Student: The target is a bacterial LysR family transcriptional regulator, possibly just one domain: MDNGDGHWENGVADLTDLNAFLQVARSQGFRQAARESGISSSALSDAVKRLEDQLGVRLFNRTTRSVLMTDAGRLLLERTAPAFAEVASALNEVKSSRGRTSG
The starting binder is a nanobody: QVQLQESGGGLVQAGGSLRLSCATSTHILKFDFMAWFRQAPGKEREFVAVLATRDGSTDYANSVKNRFTISRDNAKNTVYLQMNSLKPEDTAVYYCAATSGLDSVTDPDDYANWGQGTQVTVSS

This is the structural model for those sequences.
């Protein structure tokens, strides 16, 4: 896990926006991601657009026929999804140890 | 709160043409998609045409394909529907709609912003 760039890692909007991207990518669509997350499709789209603007690249091509991930989107997914899974795992480990109250 | 305002509706003879306009209170690129829907009396709102705002791709309901054209003028924050070869079956209230975050662009339930509608009546 690399947390060396505050612009990259710890901007509340950046991290929230990256999570929105991952939710859309994993659900293969904005509507399904909205159902699974409880975040509106519009808010997910806005978050992904902010991330795209910040990175200077498109992560999805949004045509009238499809919403498809770009090569940049696939790269981002491939590089960041394992990191988020590790973070989720670590948080679950902490929650399990707090349930035991080891102190 | 985005405002959409349709105009250009009216009464027209079958075979005639009309151009509808939809002015938005914000820049068109705020949305991912802008679309036209229509609703005839006693029927559900149905898809007519859609424009993807970033790449300019378009799609149309089969019933209007080759007769209707969706277009835009970004400087005027306006989307248009050119309707040619109009038929009595095209009689409806036409609605402009805009949204972001769609997987399907033809479902009215996926559109978050709507205009008030403009009546188009095509007489025989």
């Amino acid at each position: 896990m690399d947390n060396g760039d505050g612009h990259w890692e710890n901007g509340v909007a950046d991290l929230t926006d990256l999570n929105a991207f991952l939710q859309v990518a994993r659900s293969q669509g904005f509507r399904q991601a909205a159902r699974e997350s409880g975040i509106s499709s519009s808010a997910l789209s806005d978050a992904v657009k902010r991330l795209e603007d910040q990175l200077g690249v498109r992560l999805f091509n949004r045509t009238t026929r499809s919403v498809l991930m770009t090569d940049a989107g696939r790269l981002l997914l491939e590089r960041t999804a394992p990191a988020f899974a590790e973070v989720a795992s670590a948080l679950n480990e902490v929650k399990s140890s707090r349930g035991r109250t080891s102190g | 709160q985005v405002q959409l305002q349709e105009s250009g509706g009216g009464l027209v003879q079958a075979g005639g043409s009309l151009r509808l306009s939809c002015a938005t209170s914000t820049h068109i690129l705020k949305f991912d998609f802008m679309a036209w829907f229509r609703q005839a009396p006693g029927k559900e709102r149905e898809f007519v045409a859609v424009l993807a705002t970033r790449d300019g791709s378009t799609d149309y309901a089969n019933s209007v394909k080759n007769r209707f054209t969706i277009s835009r003028d970004n400087a005027k924050n306006t989307v248009y529907l050119q309707m040619n070869s109009l038929k009595p079956e095209d009689t409806a209230v036409y609605y402009c709609a805009a949204t972001s975050g769609l997987d399907s662009v033809t479902d009215p339930d996926d559109y978050a912003n709507w205009g008030q509608g403009t009546q188009v009546t095509v007489s025989s």
Where do they meet?

Tutor: On a target surface including helical Arg31, Ser45 and Lys49, and the stretch from Arg62 to Val67. Numbering is sequential along each chain, not an antibody scheme. All structures and outcomes here come from computer prediction, not measurement. Each round edits the best binder so far, the parent.

Student: Round 1 is F31P/D32N, in CDR1. Binder Phe31 grazes target Lys49, while Asp32 hydrogen-bonds to target Ser45 and forms salt bridges with Lys49 and Arg62. What happens?

Tutor: The variant is predicted to bind worse, so the parent stays. No reliable pose emerges. Losing the charge or constraining the loop with proline could each be responsible.

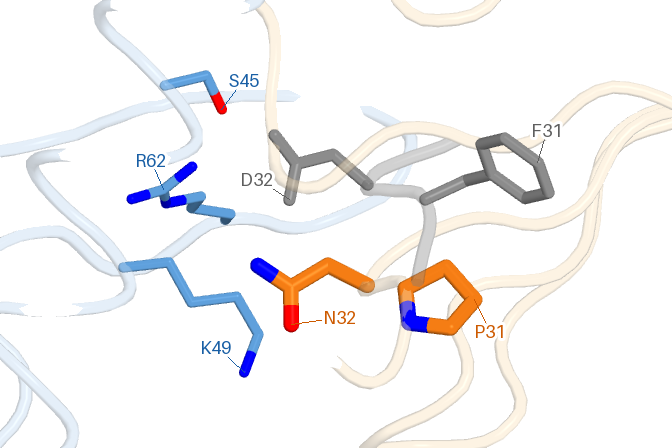
F31P/D32N near target Ser45, Lys49 and Arg62, with old side chains gray, new ones orange and target residues blue. Throughout, dashed lines are the polar contacts of just the one model drawn; the text goes by what most predictions agree on, which may be fewer bonds.

Student: Round 2 is D110E, in CDR3, where Asp110 forms a salt bridge with target Arg31.

Tutor: Predicted binding is about the same, and Asp110 stays. Glutamate keeps the bridge, suggesting that either acid can reach.

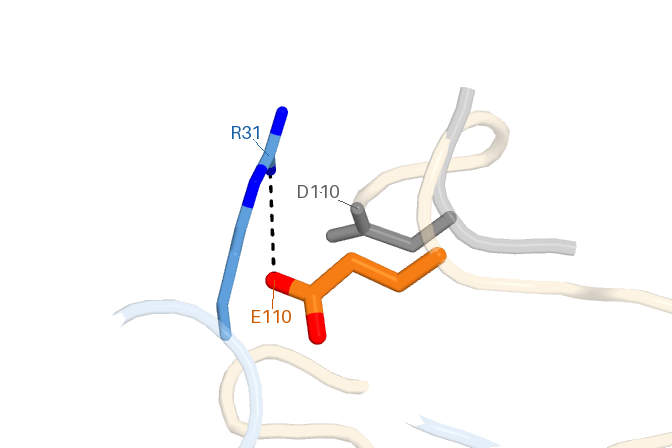
D110E beside target Arg31.

Student: Round 3 is D103E/V105P, also in CDR3. Asp103 lies against target Gly29, Phe30 and Arg31, hydrogen-bonding to the backbone of the latter two. Val105 rests on target Thr64.

Tutor: This pair is predicted to bind better and becomes the parent. Glu103 keeps the backbone bonds and Pro105 still meets Thr64, though binder Asp110 loses its packing on Arg31. Longer reach or a stiffer loop might help, but the contacts show no clear cause.

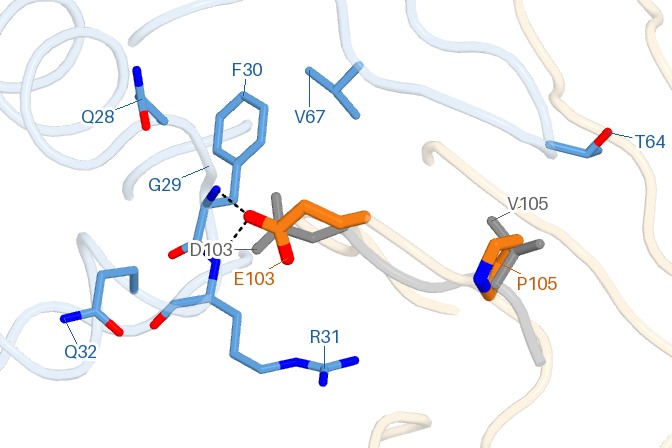
D103E/V105P with target Gly29, Phe30, Arg31 and Thr64.

Student: Round 4 brings F33Y/D55E. Phe33 in CDR1 touches target Thr63 and Thr64, and Asp55 in CDR2 touches Thr63.

Tutor: Predicted binding is better, and both edits carry forward. Both residues contact Thr63, and Tyr33 adds a hydrogen bond to its backbone, while binder Arg54 loses one to target Arg58. Tyrosine's hydroxyl plausibly helps, though its effect cannot be separated from Glu55's.

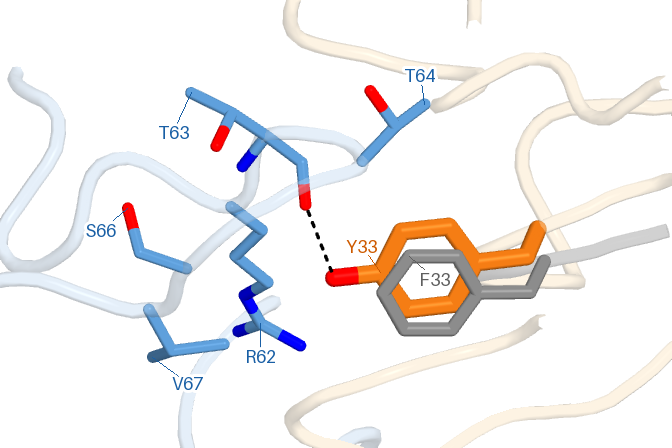
F33Y with target Arg62, Thr63 and Thr64.

Student: What about round 5, D32A/L102V? Asp32 still links target Ser45, Lys49 and Arg62, and Leu102 in CDR3 brushes target Phe30, Arg31 and Val67.

Tutor: The prediction is far worse binding, without a dependable pose, and the parent stands. Alanine cannot replace the carboxylate's bonds, which seems the likelier problem, although valine may contribute.

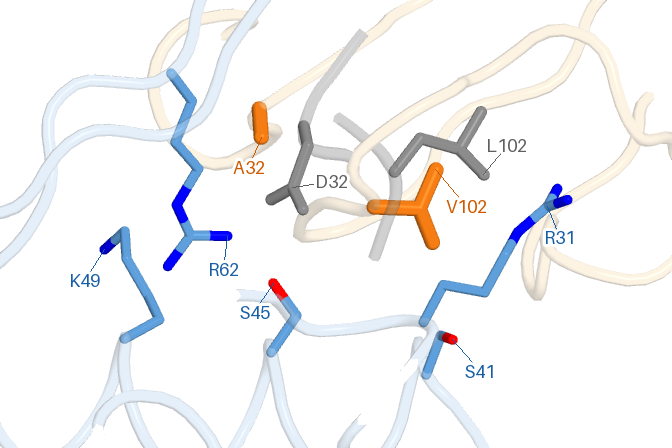
D32A/L102V with target Arg31, Ser45, Lys49 and Arg62.

Student: Round 6 is D32Y/S57M. Asp32 has those same partners, and Ser57 in CDR2 hydrogen-bonds to the backbone of target Thr64.

Tutor: It is dropped, being predicted to bind far worse, and its placement is uncertain. Asparagine, alanine and tyrosine at binder position 32 all remove the charge and all accompany setbacks. That points to a need for acid, though each came with another edit.

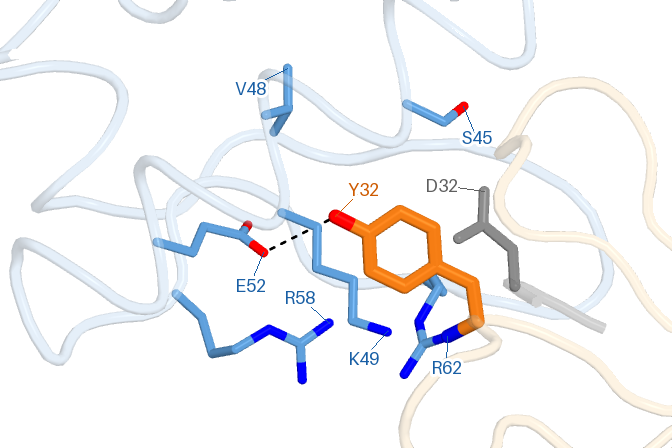
D32Y near target Ser45, Lys49 and Arg62.

Student: Round 7 tries V50L/A52P in CDR2. Val50 sits against target Thr64, and Ala52 against Thr63.

Tutor: Modelled binding is far worse, so neither is kept. There is no trustworthy pose to inspect. Leucine may crowd the threonines, or proline may distort the binder's loop.

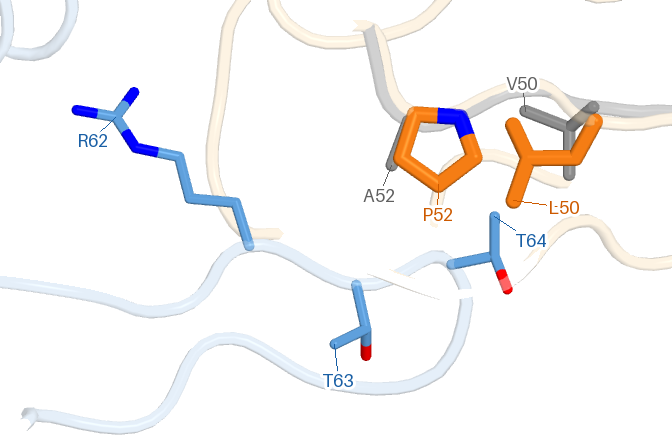
V50L/A52P laid onto the parent's pose, with target Arg62, Thr63 and Thr64.

Student: And round 8, E55D/S100P? Glu55 touches target Thr63, and Ser100 in CDR3 touches target Ser42.

Tutor: The parent remains, as these are expected to bind far worse and give no clear pose. Earlier parents docked with Asp55, so I suspect proline, which removes a backbone NH and restricts the loop.

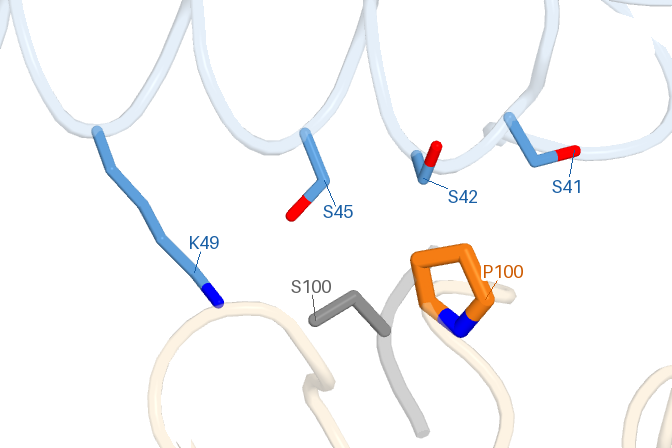
S100P near target Ser41 and Ser42.

Student: Round 9 is R54N/P105L. Arg54 in CDR2 forms salt bridges with target Glu52 and Asp53, and lies against Lys49 and Arg58, near the like charges of Arg58 and Arg62. Pro105 meets target Thr64.

Tutor: Far worse binding is predicted, and the parent holds. The pose is unresolved. Losing the bridges may outweigh any relief from repulsion, or leucine may fit poorly beside Thr64.

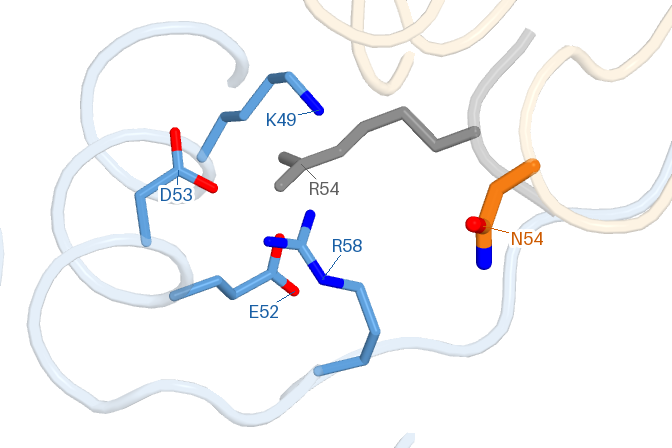
R54N among target Lys49, Glu52, Asp53 and Arg58.

Student: Round 10 is L102S alone. Leu102 only skims target Phe30, Arg31 and Val67.

Tutor: Serine is predicted to bind better and joins the parent. It makes only glancing contact with Arg31 and Val67, while binder Thr58 gains a backbone hydrogen bond to target Thr64. Perhaps a small polar residue lets the loops settle where leucine offered little packing.

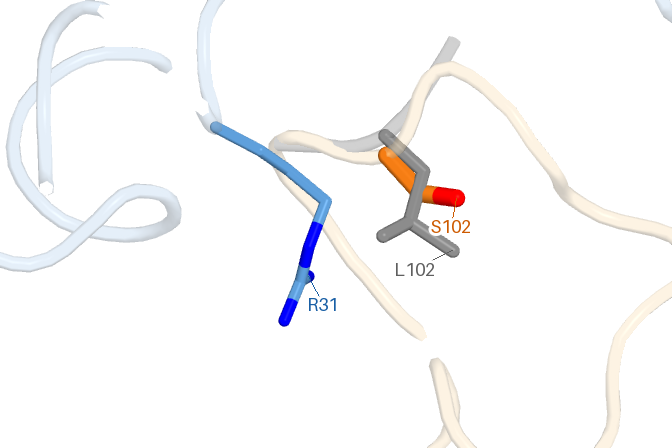
L102S near target Arg31.

Student: Round 11 is R54W/D59F, both in CDR2. Arg54 bridges to target Glu52 and Asp53, and also contacts Lys49 and Arg58. Asp59 touches target Thr64 and forms a salt bridge with Arg65.

Tutor: This variant is predicted to bind far worse and is discarded. Trp54 lies against Lys49 and Arg58, and Phe59 against Thr64, but their salt bridges are gone. Binder Thr58 and Ser100 also lose contacts. Aromatic packing apparently cannot replace the paired charges.

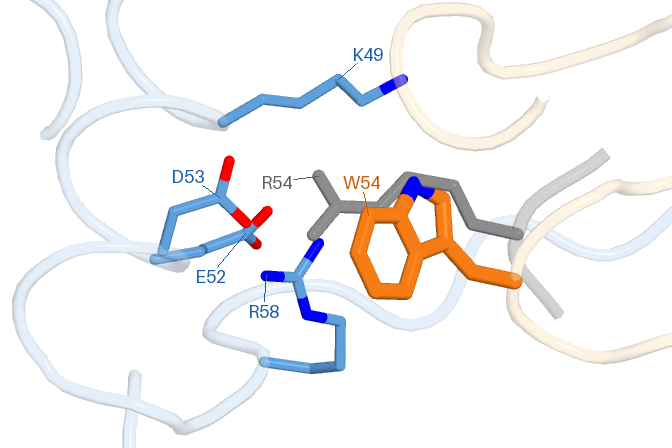
R54W among target Lys49, Glu52, Asp53 and Arg58.

Student: Round 12 combines D59W/E103M. Asp59 pairs with target Arg65, while Glu103 bonds to the backbone of target Phe30 and Arg31 and touches Gly29 and Val67.

Tutor: Computed binding is far worse, with no convincing pose, so both acids stay. Either loss could matter, as neither replacement offers a carboxylate.

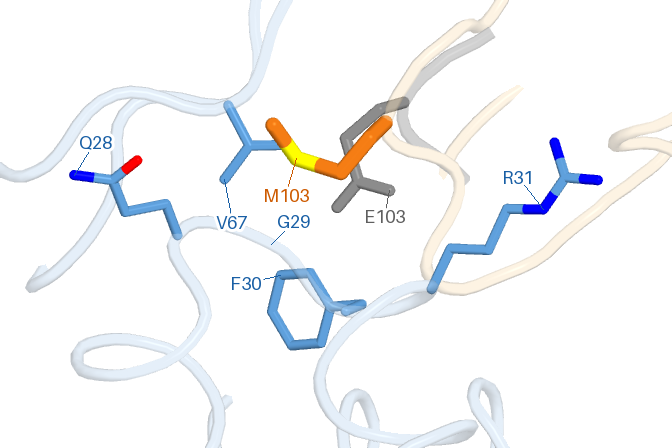
E103M near target Gly29, Phe30, Arg31 and Val67.

Student: Round 13 is S57Q/E103M. Ser57 bonds to the backbone of target Thr64, and Glu103 to that of Phe30 and Arg31.

Tutor: The parent is retained, since the pair is predicted to bind far worse. Gln57 keeps its bond and touches target Thr63 and Thr64, but binder Ala52, Glu55 and Thr58 lose their contacts there, Glu55 bonding to the target Arg62 backbone instead. Met103 touches target Gly29 and Val67 without the backbone bonds. Those lost bonds and the CDR2 rearrangement are both plausible causes.

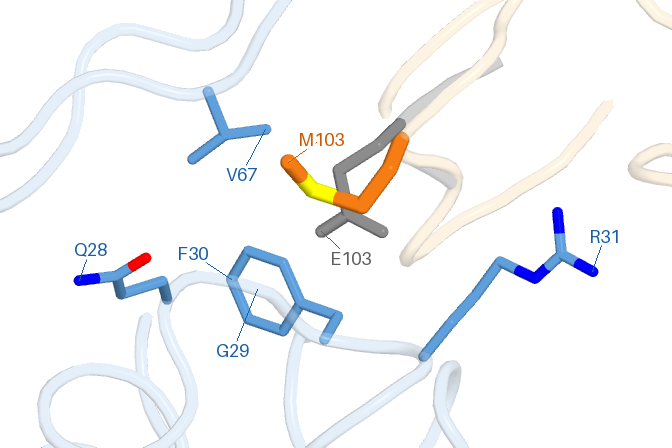
E103M with target Gly29, Phe30, Arg31 and Val67.

Student: Round 14 is S57T/G101R. Ser57 has its bond to target Thr64, and Gly101 in CDR3 makes a backbone hydrogen bond to target Ser41.

Tutor: Neither survives: predicted binding is far worse and the pose unreliable. Arginine may be too bulky where glycine approaches so closely, though threonine's branching could also interfere.

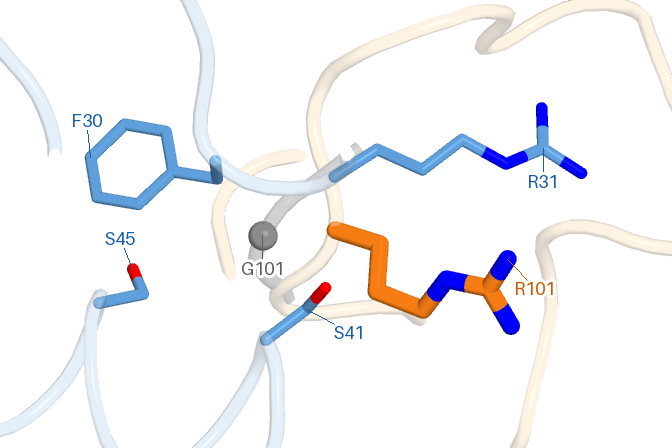
G101R near target Arg31, Ser41 and Ser45.

Student: Round 15 reverses a CDR1 charge with K30D. Lys30 has a salt bridge to target Asp46 and a backbone hydrogen bond to target Lys49.

Tutor: The prediction is essentially unchanged, and Lys30 stays. Asp30 loses the bridge but keeps the backbone bond, so that bridge seems dispensable.

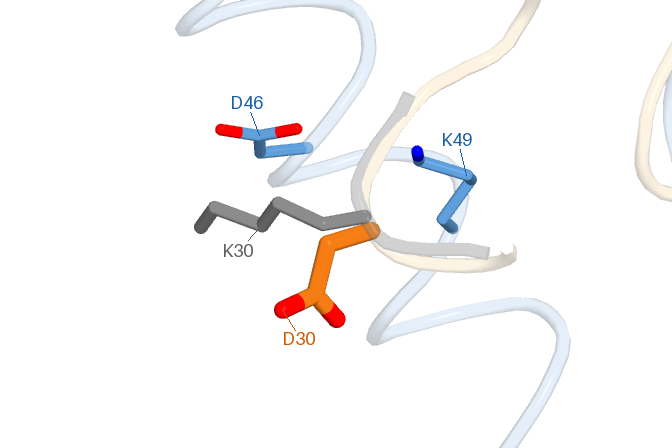
K30D with target Asp46 and Lys49.

Student: Round 16 is L29V/T106K. Leu29 in CDR1 makes a backbone hydrogen bond to target Lys49, and Thr106 in CDR3 has no consistent target contact.

Tutor: Together they are predicted to bind better, making a new parent. Val29 only grazes Lys49, Lys106 only grazes target Thr64, and binder Thr58 loses its bond to Thr64. These contacts don't explain the gain.

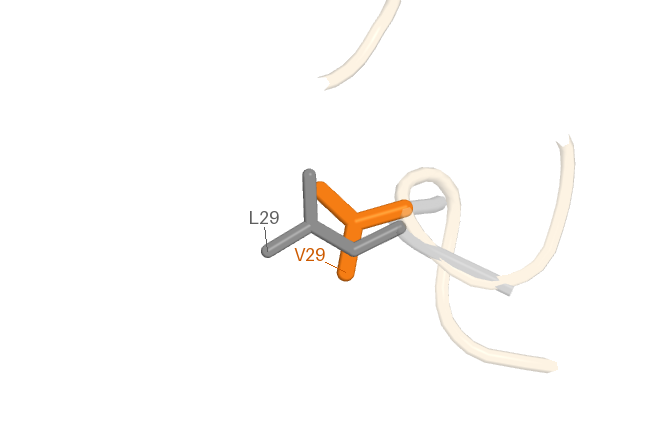
L29V, with no target residue close enough to draw.

Student: Round 17 is T99V, in CDR3. Thr99 makes no lasting contact with the target.

Tutor: Valine is predicted to bind far worse, so threonine stays. No credible pose appears. The two are similar in shape, so the hydroxyl may support the binder's own loop, but target contacts offer no explanation.

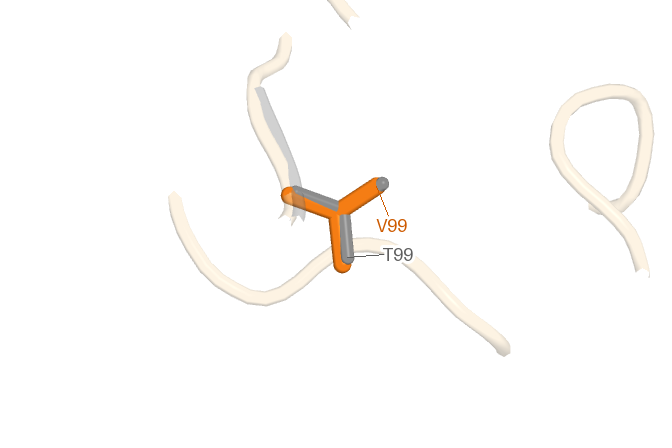
T99V laid onto the parent's pose, with no target residue close enough to draw.

Student: Which design is best overall?

Tutor: The round 16 parent, carrying L29V/F33Y/D55E/L102S/D103E/V105P/T106K. It is predicted to bind far better than the start, with a confidently modelled interface: QVQLQESGGGLVQAGGSLRLSCATSTHIVKFDYMAWFRQAPGKEREFVAVLATREGSTDYANSVKNRFTISRDNAKNTVYLQMNSLKPEDTAVYYCAATSGSESPKDPDDYANWGQGTQVTVSS

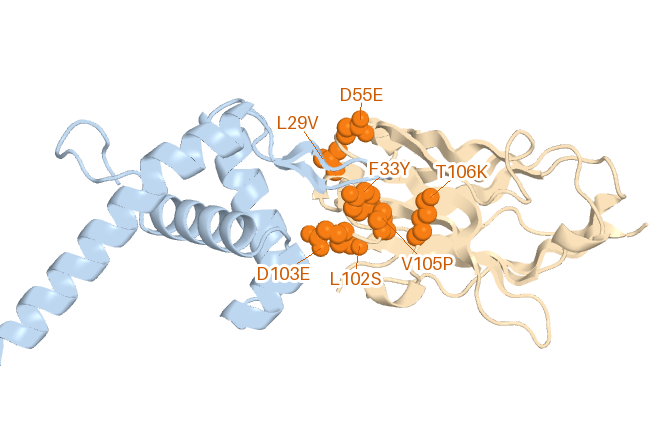
The final complex, target pale blue and binder pale orange, with side chains that differ from the start as orange spheres.

Student: So what does this target want from a binder?

Tutor: The predictions favor acids facing its basic residues: binder Asp32 for target Lys49 and Arg62, Asp59 for Arg65, and either acid at position 110 for Arg31. Binder Glu103 holds the backbone of target Phe30 and Arg31, and binder Arg54 supplies a positive charge for target Asp53.

Around target Thr63 and Thr64, they favor compact binder residues, Val50, Ala52, Ser57 and Pro105, alongside Glu55 and a hydrogen-bonding Tyr33. In CDR3, they favor Thr99, small Ser100 and Gly101 against target Ser42 and Ser41, and serine over leucine at 102.

They disfavor neutralizing binder positions 32, 54, 59 and 103, enlarging the compact residues, and placing proline at 31, 52 or 100. Most of those warnings come from paired edits, so the blame on any one position remains an inference.